Designing a minibinder for the helical face of a CBS domain protein

This site posed a problem of mixed chemistry: a shallow stretch of alanine and leucine side chains, bordered by acids on one side and an arginine on the other. A binder had to cover the nonpolar surface while finding partners for the charged groups it drew away from water. The target was a CBS domain-containing protein from Bacillaceae.

Target sequence: MKTIEQVMTPDVTSCKLDDTLIDVAKQMRTHDIGSIPVCQQDQHLVGMITDRDLAVRGYGMDKPGTTKVKEVMTDHLVSAEPSMSVQEASELMAEHQIRRLPIVQNNKLVGIVALGDLALEDQSNLAAGHALEEISEPRELH

Starting binder, a 64-residue helical miniprotein: SFIDRALEELWEDLLMAYYWYSRQARKRRERGEEEGAEAAEAIARILARATIIVRRIIEERRRQ

This is the structural model for those sequences.
């Protein structure tokens, strides 16, 4: 059984509670990502901030770009430990409708997993399951 | 490019929906709700097919 530790990205871009919305927007653009973990000292994960947060809870509420991350970020934090299985993680992400899952060990951010990374590890299950039997025959793409 | 980013986002949306309906099917089957489980399973199969097709398109574009 594969675990998150085996598939996660350990070099994680994060931001701080006192960073501004502009700082975060620039990081999202630079790294081409839509969500960033928010950490305190010693990589203690306290939240996530998303491009939707910037648009809706920031700009949509007439907050200036100098507004702090802590004022806008998602306060419903979903995280997992490295020992969680890939299957459990994919279901957790689907339940909470998140595309990036921060991975925490000893209250510290140690990695992140994208939904697509989990799907690539599940490739044999997708190929071997119900879906493969219906789509395994050659078909012309339109 | 804009098209490639849009394809990746579509792929992720389809994956999210696939895992959601797969979980719903399992939950309904555990509760003995066979008709609802079969419906959710059918939807998951369609989503899995779409996911594979979109992934294939993404990979074809990368080779160009």

All structures and binding outcomes here were computed, and none was measured.

Initially, the binder's first helix did most of the work. Its Trp11, Leu15, Met16, Tyr19 and Trp20 covered the nonpolar surface, while its charged residues paired with the target's Asp32, Glu91, Glu95 and Arg99. The second helix reached the target's Ala131, Glu134 and Ile135. Each design was made by editing the current lead, the best so far, and was compared with it.

For the starting binder, D13E with Y19M was predicted to hinder binding. In the first helix, Asp13 had formed a salt bridge with the target's Arg99, while Tyr19 lay against Ser90 and Leu115 and hydrogen-bonded to Asp122. The variant could not be placed reliably on the target. Glutamate kept the charge but methionine had no hydroxyl, making the tyrosine's loss a plausible, unproven cause.

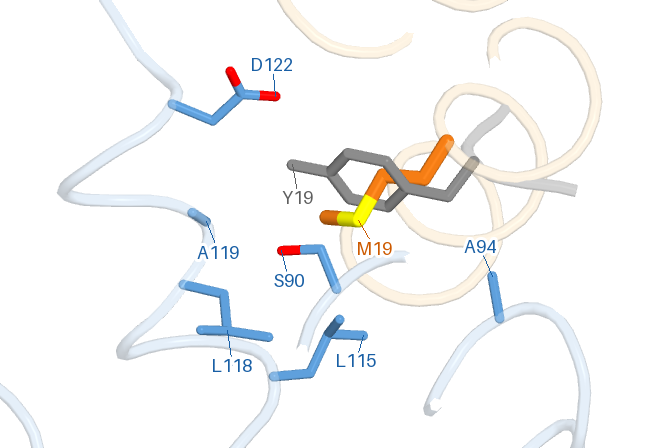
Y19M near the target's Ser90, Leu115 and Asp122, with the old side chain gray, the new one orange and target residues blue. Only one of the repeated predictions is pictured each time, with dashes for its possible hydrogen bonds; the discussion ignores those that don't recur across predictions.

With M16Q and R49K, the complex was expected to form about as readily. Met16 had nestled among the target's Ala94, Gln97, Ile98, Arg99 and Leu115. In a shifted pose, Gln16 still touched Arg99 and Leu115, and hydrogen-bonded to Arg99 and the Gln97 backbone, perhaps making up for lost nonpolar contact. On the second helix, position 49 traded the target's Ile135 for Leu132.

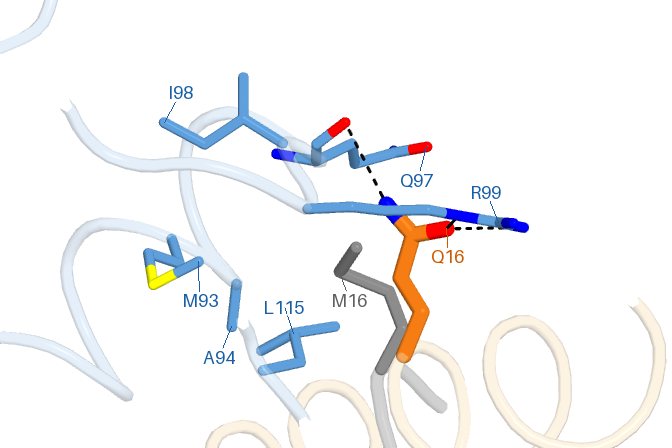
M16Q among the target's Ala94, Gln97, Arg99 and Leu115.

For the E12F and E41N variant, predicted binding was on par with the current lead's. Phe12 gave up the glutamate's salt bridge but rested on the target's Arg99 and Leu115, and Asn41 newly reached Leu132. As the binder shifted, its Asp13 also let go of Arg99 and its Glu9 took over, suggesting that the arginine could accept different acidic partners.

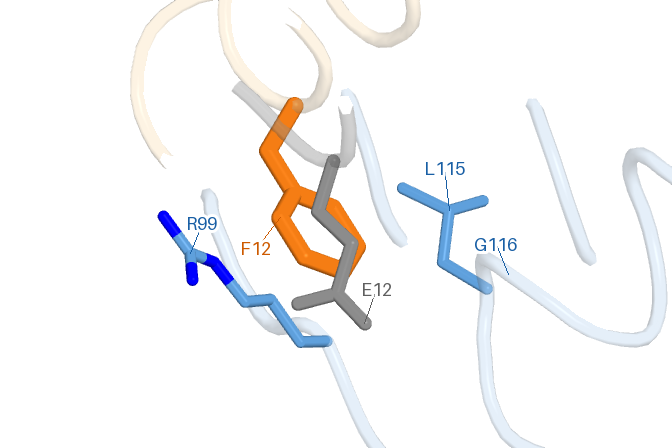
E12F beside the target's Arg99 and Leu115.

The pair R23K and E41S was binding-neutral in the model. Although the pose moved, Lys23 did what the arginine had done, leaning on the target's Glu91 and pairing with Glu95, as suited another long, positive side chain. Position 41 had no lasting contact before or after.

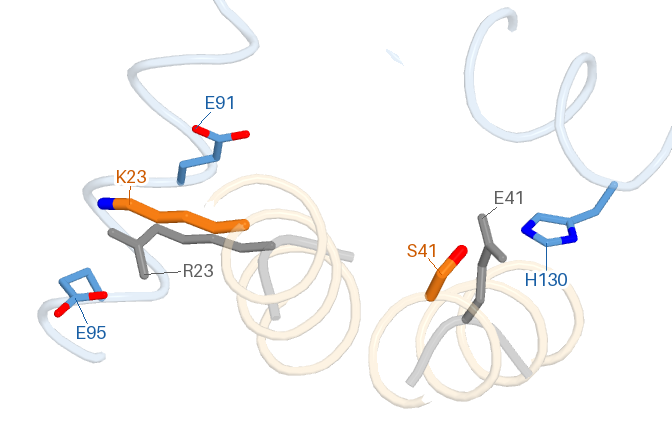
R23K and E41S, shown with the target's Glu91, Glu95 and His130.

After E12V and M16S, the complex was predicted to form less readily. No dependable pose emerged. Valine could not replace Glu12's salt bridge to the target's Arg99, and serine was probably too short to reach the surface Met16 had covered, but their effects could not be separated.

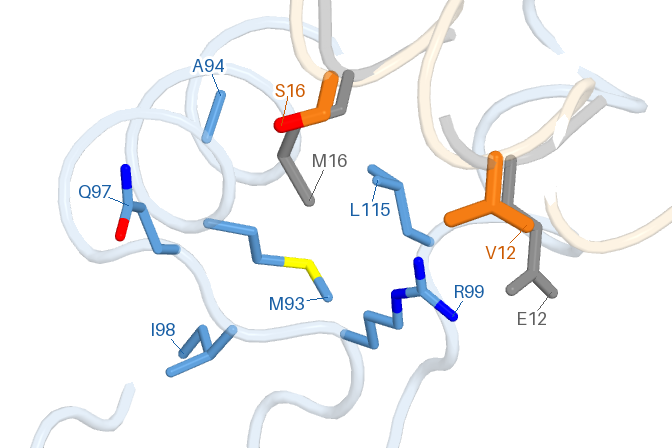
M16S and E12V near the target's Ala94, Arg99 and Leu115.

The design with M16V, Y18E and R49E was expected to bind more weakly than the current lead. It put a short, branched residue in Met16's niche, added an acid where Tyr18 had made no stable contact, and reversed the charge of Arg49, which had touched the target's Ile135. Its placement was uncertain, so the cause stayed open.

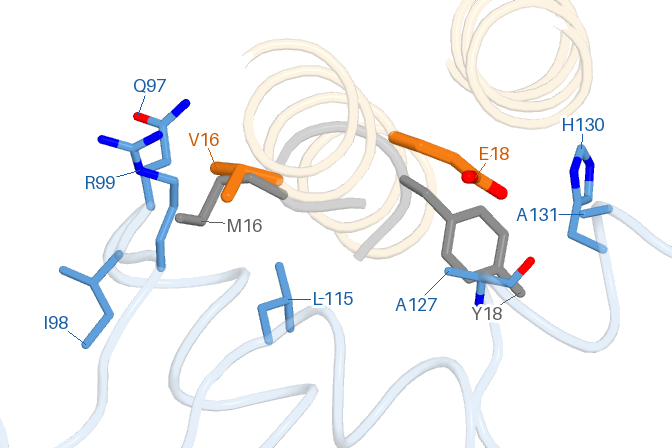
M16V and Y18E, shown with the target's Arg99, Leu115 and His130.

Together, D13H and R26M hindered binding in the prediction. Asp13 had paired with the target's Arg99 and Arg26 with its Glu91, at opposite edges of the site. The model found no convincing arrangement afterward, possibly because two largely uncharged replacements could sustain neither salt bridge.

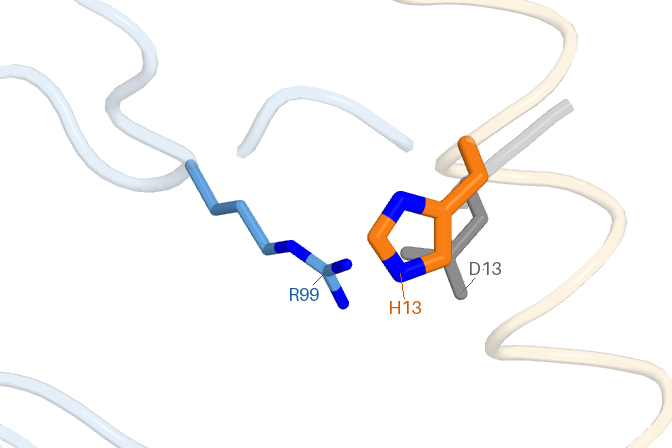
D13H next to the target's Arg99.

Given Y19D, R26H and R49L, the binder was expected to form its complex less readily. The pose was again unresolved. Aspartate would replace Tyr19's ring with a negative charge near the target's Asp122, and histidine was a doubtful substitute for Arg26 opposite Glu91. Either could have hurt, as could changing Arg49 beside the target's Ile135.

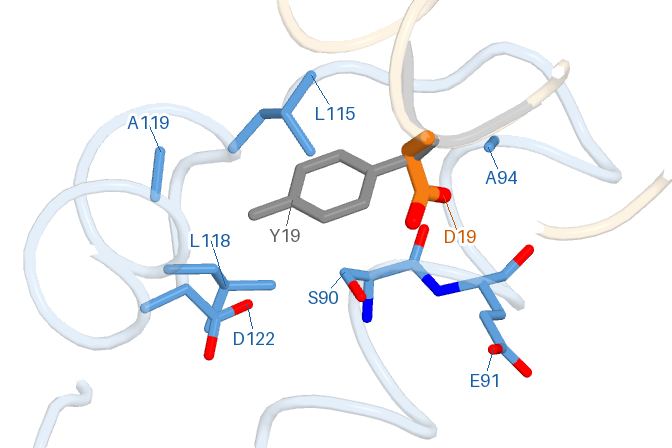
Y19D laid onto the earlier design's pose, near the target's Ser90, Leu115 and Asp122.

For the M16F and A48S variant, computed binding was weaker than the current lead's. A rigid ring replaced the flexible methionine near the target's Leu115, and a hydroxyl appeared where Ala48 had touched its Ala131. Without a trustworthy pose, there were no new contacts to explain the loss.

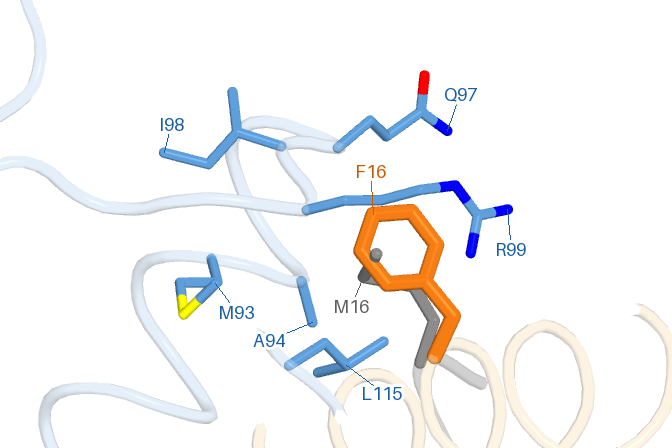
M16F among the target's Ala94, Ile98, Arg99 and Leu115.

Combining R5Y, M16H and Y19M was predicted to hinder binding. These edits removed the charge that paired with the target's Asp32, put a polar ring in Met16's niche and took away Tyr19's hydrogen bond to Asp122. No clear binding mode was found. Every replacement of Tyr19 had now come with a loss, though always alongside other edits.

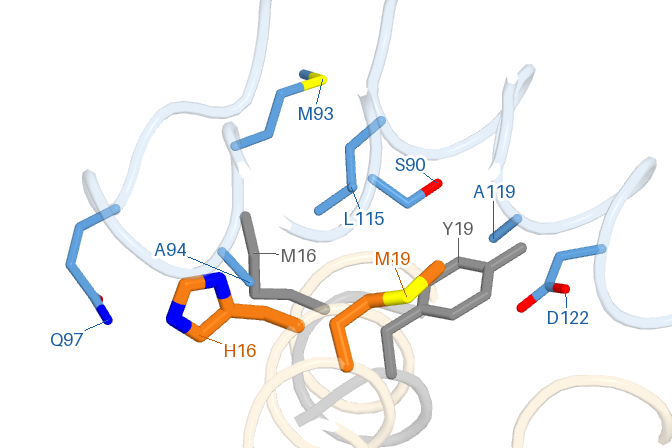
M16H and Y19M near the target's Ser90, Ala94, Leu115 and Asp122.

With L15W and T51I, the complex was predicted to form far more readily, and this design became the current lead. Leu15 had touched the target's Leu115 and Ala119. In a shifted pose, Trp15 spread across Ala119, Asp122, Gln123 and Leu126 and hydrogen-bonded to Gln123. On the second helix, Thr51 had made no stable contact, whereas Ile51 met the target's Leu126, as did the binder's Ala48.

The binder's Trp11 also left Gly116, gained Ala119 and formed its own hydrogen bond to Gln123, while Glu12 stopped packing against Arg99. Tryptophan offers a broad nonpolar face and an NH donor, which seemed well suited to a target helix mixing leucine and glutamine. Still, the gain belonged to both edits together.

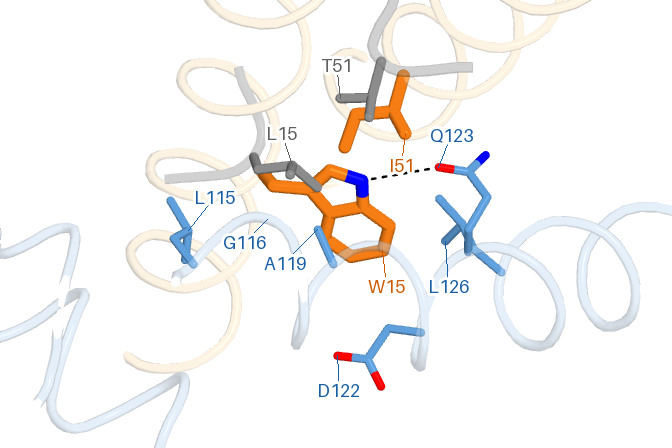
L15W and T51I, shown with the target's Ala119, Asp122, Gln123 and Leu126.

For the M16L and S22R variant, we'd expect binding on par with this new lead's. Leu16 kept the methionine's contacts with the target's Ala94 and Leu115 and exchanged Gln97 for Met93, an apparently even trade between similarly sized nonpolar residues. The binder's Glu12 picked up Leu115, and position 22 stayed uninvolved. Neither edit was kept.

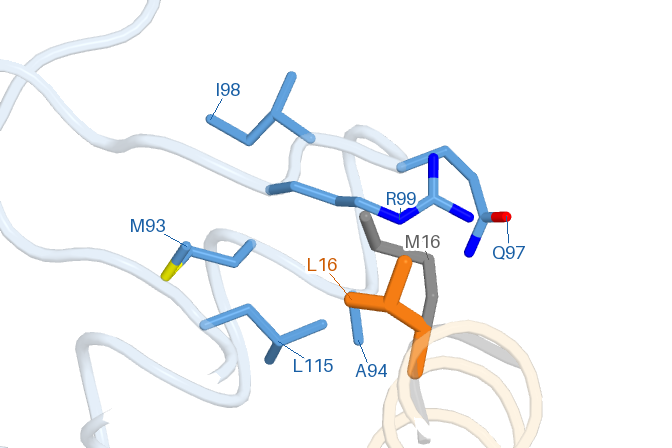
M16L among the target's Met93, Ala94 and Leu115.

In the model, R23K with A44V helped binding, and both edits were carried forward. Lys23 preserved the arginine's contacts with the target's Glu91 and Glu95, and position 44 had no regular partner as either alanine or valine. The binder's Arg5 even lost its salt bridge to Asp32. The contacts did not explain this gain, and R23K had earlier been part of a neutral pair.

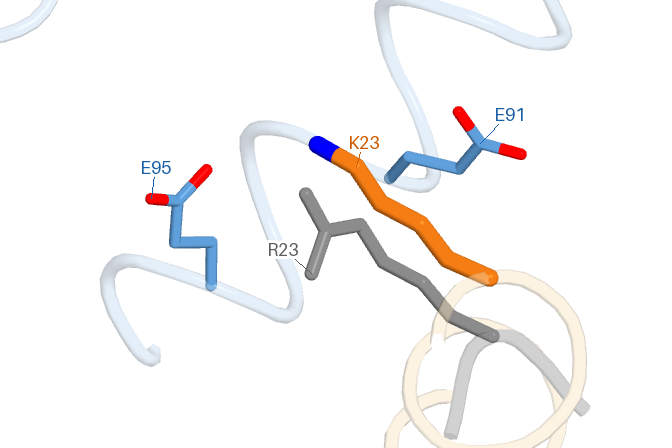
R23K facing the target's Glu91 and Glu95.

After W11N and K23H, the complex was expected to form far less readily. Trp11 had covered the target's Ala119, Leu120 and Gln123 and hydrogen-bonded to the last of these; the small Asn11 held on to none. His23 still touched Glu91 but lost the Glu95 salt bridge. The binder's Trp15 also lost its hydrogen bond to Gln123. New bonds from its Tyr19 to the target's backbone at Leu118 and Ala119 evidently did not compensate.

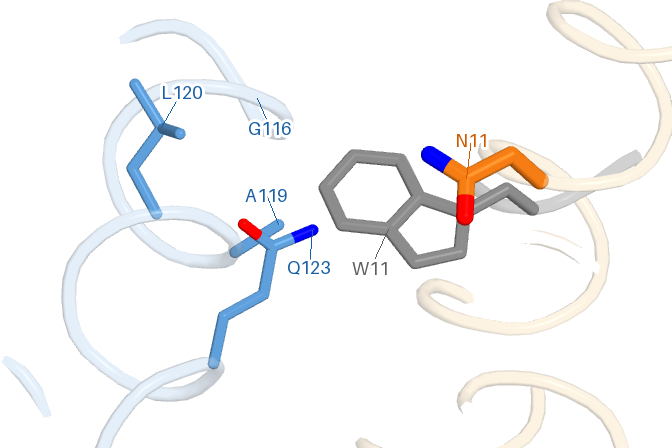
W11N near the target's Ala119, Leu120 and Gln123.

The W15L and M16F design had much weaker predicted binding than the current lead. Leu15 fell back to the target's Leu115 and Ala119, giving up Asp122, Gln123 and Leu126, and the binder's Trp11 lost Leu120 and Gln123. Phe16 touched more of the target than methionine had, adding Met93, Ile98 and Arg99, yet did not rescue the design. The two tryptophans appeared to support each other at Gln123, although Phe16 may have shared the blame.

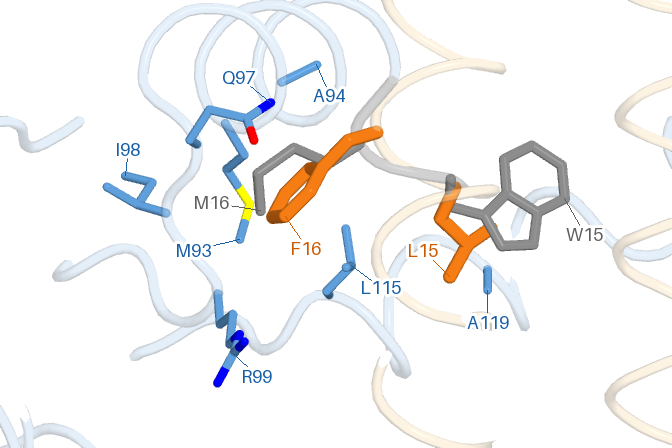
M16F and W15L, shown with the target's Ala94, Arg99, Leu115 and Ala119.

Together, R26N and I51M were computed to hinder binding severely. Asn26 lost the salt bridge to the target's Glu91, and Met51 did not keep isoleucine's hold on Leu126. The binder shifted, pulling Trp11 off Gln123 and Trp15 off Asp122, while its Arg5 and Glu9 found the target's Asp51 and Arg99. One reading was that the old residues had braced the tryptophans in position.

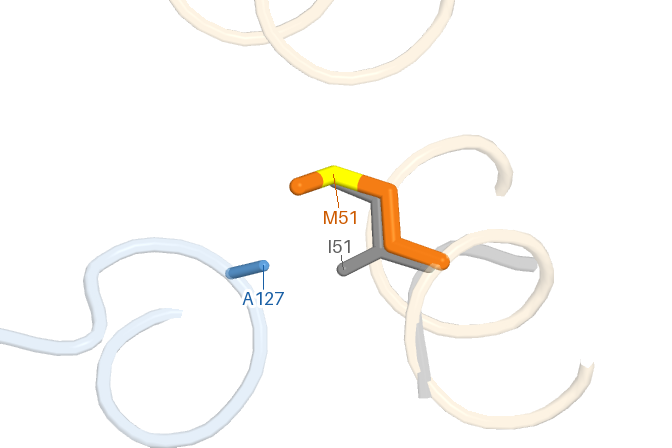
I51M near the target's Ala127, with the old binder laid onto the new pose.

With E9L, M16L and R49N, the complex was predicted to form more readily, and this design took the lead. Position 9 only grazed the target's Arg99 before and after, and position 49 was out of contact in both. Leu16 kept Ala94 and Leu115 but dropped Gln97, while the binder's Glu12 gained Leu115. That gain had also appeared in the neutral M16L design, so the contacts offered no clear explanation.

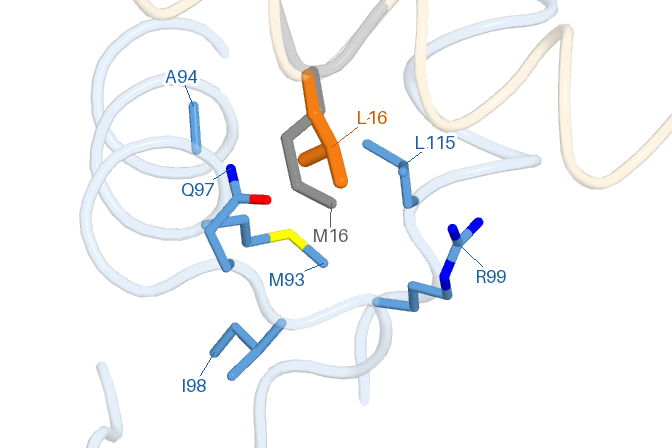
M16L beside the target's Ala94, Gln97 and Leu115.

For the D13K and Y18I variant, expected binding was far weaker than the current lead's. No credible pose remained. Lysine put a positive charge where Asp13 had paired with the target's Arg99, making repulsion a likely contributor. Tyr18 had only brushed Leu126, but its replacement could also have mattered.

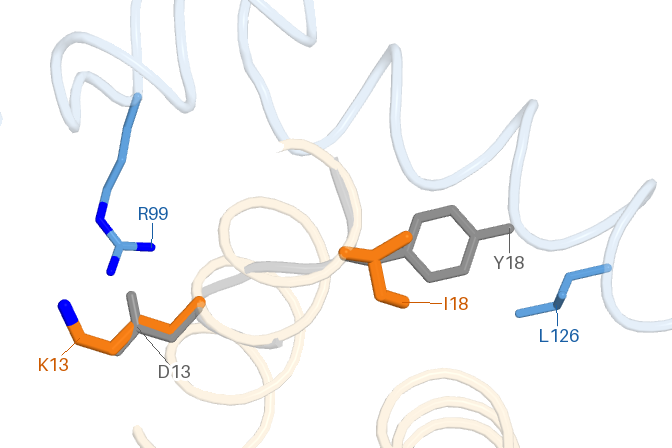
Y18I and D13K laid onto the earlier design's pose, with the target's Arg99 and Leu126.

The best design overall therefore carried E9L, L15W, M16L, R23K, A44V, R49N and T51I. It had a confidently modelled interface and far better predicted binding than the starting binder.

Final sequence: SFIDRALELLWEDLWLAYYWYSKQARKRRERGEEEGAEAAEAIVRILANAIIIVRRIIEERRRQ

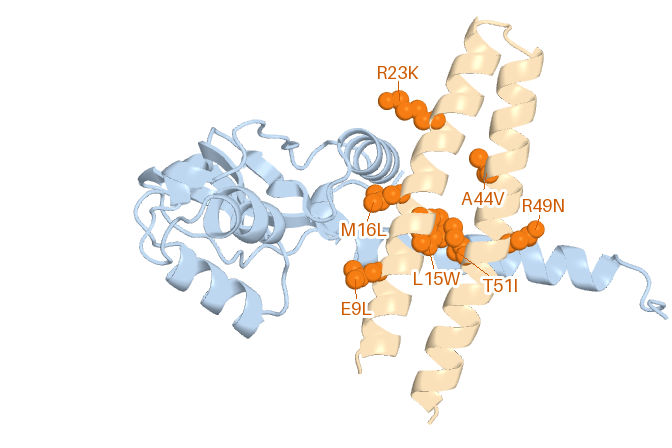
The final complex, with the target pale blue, the binder pale orange and side chains that differ from the start as orange spheres.

For this target, the predictions favored tryptophans at binder positions 11 and 15, covering the target's helix from Ala119 to Leu126 and both hydrogen-bonding to Gln123. The second helix backed them up, with Ala48, Ile51 and Ile52 on the target's Leu126 and Arg55 against Gln123. Position 16 suited a medium-sized side chain such as leucine or methionine over Ala94 and Leu115, with glutamine tolerated in the starting binder. Tyrosine at 19 supplied both a ring for Ser90 and Leu115 and a hydroxyl for Asp122.

At the edges, the predictions favored acids at binder positions 12 and 13 facing the target's Arg99, and positive side chains at 23 and 26 facing Glu95 and Glu91. They argued against shrinking either tryptophan, replacing Tyr19 or Ile51, putting short or aromatic residues at 16, placing a positive charge at 13, or removing the charge at 23 or 26. Since the edits always came in groups, these warnings rested on combinations rather than on any single change.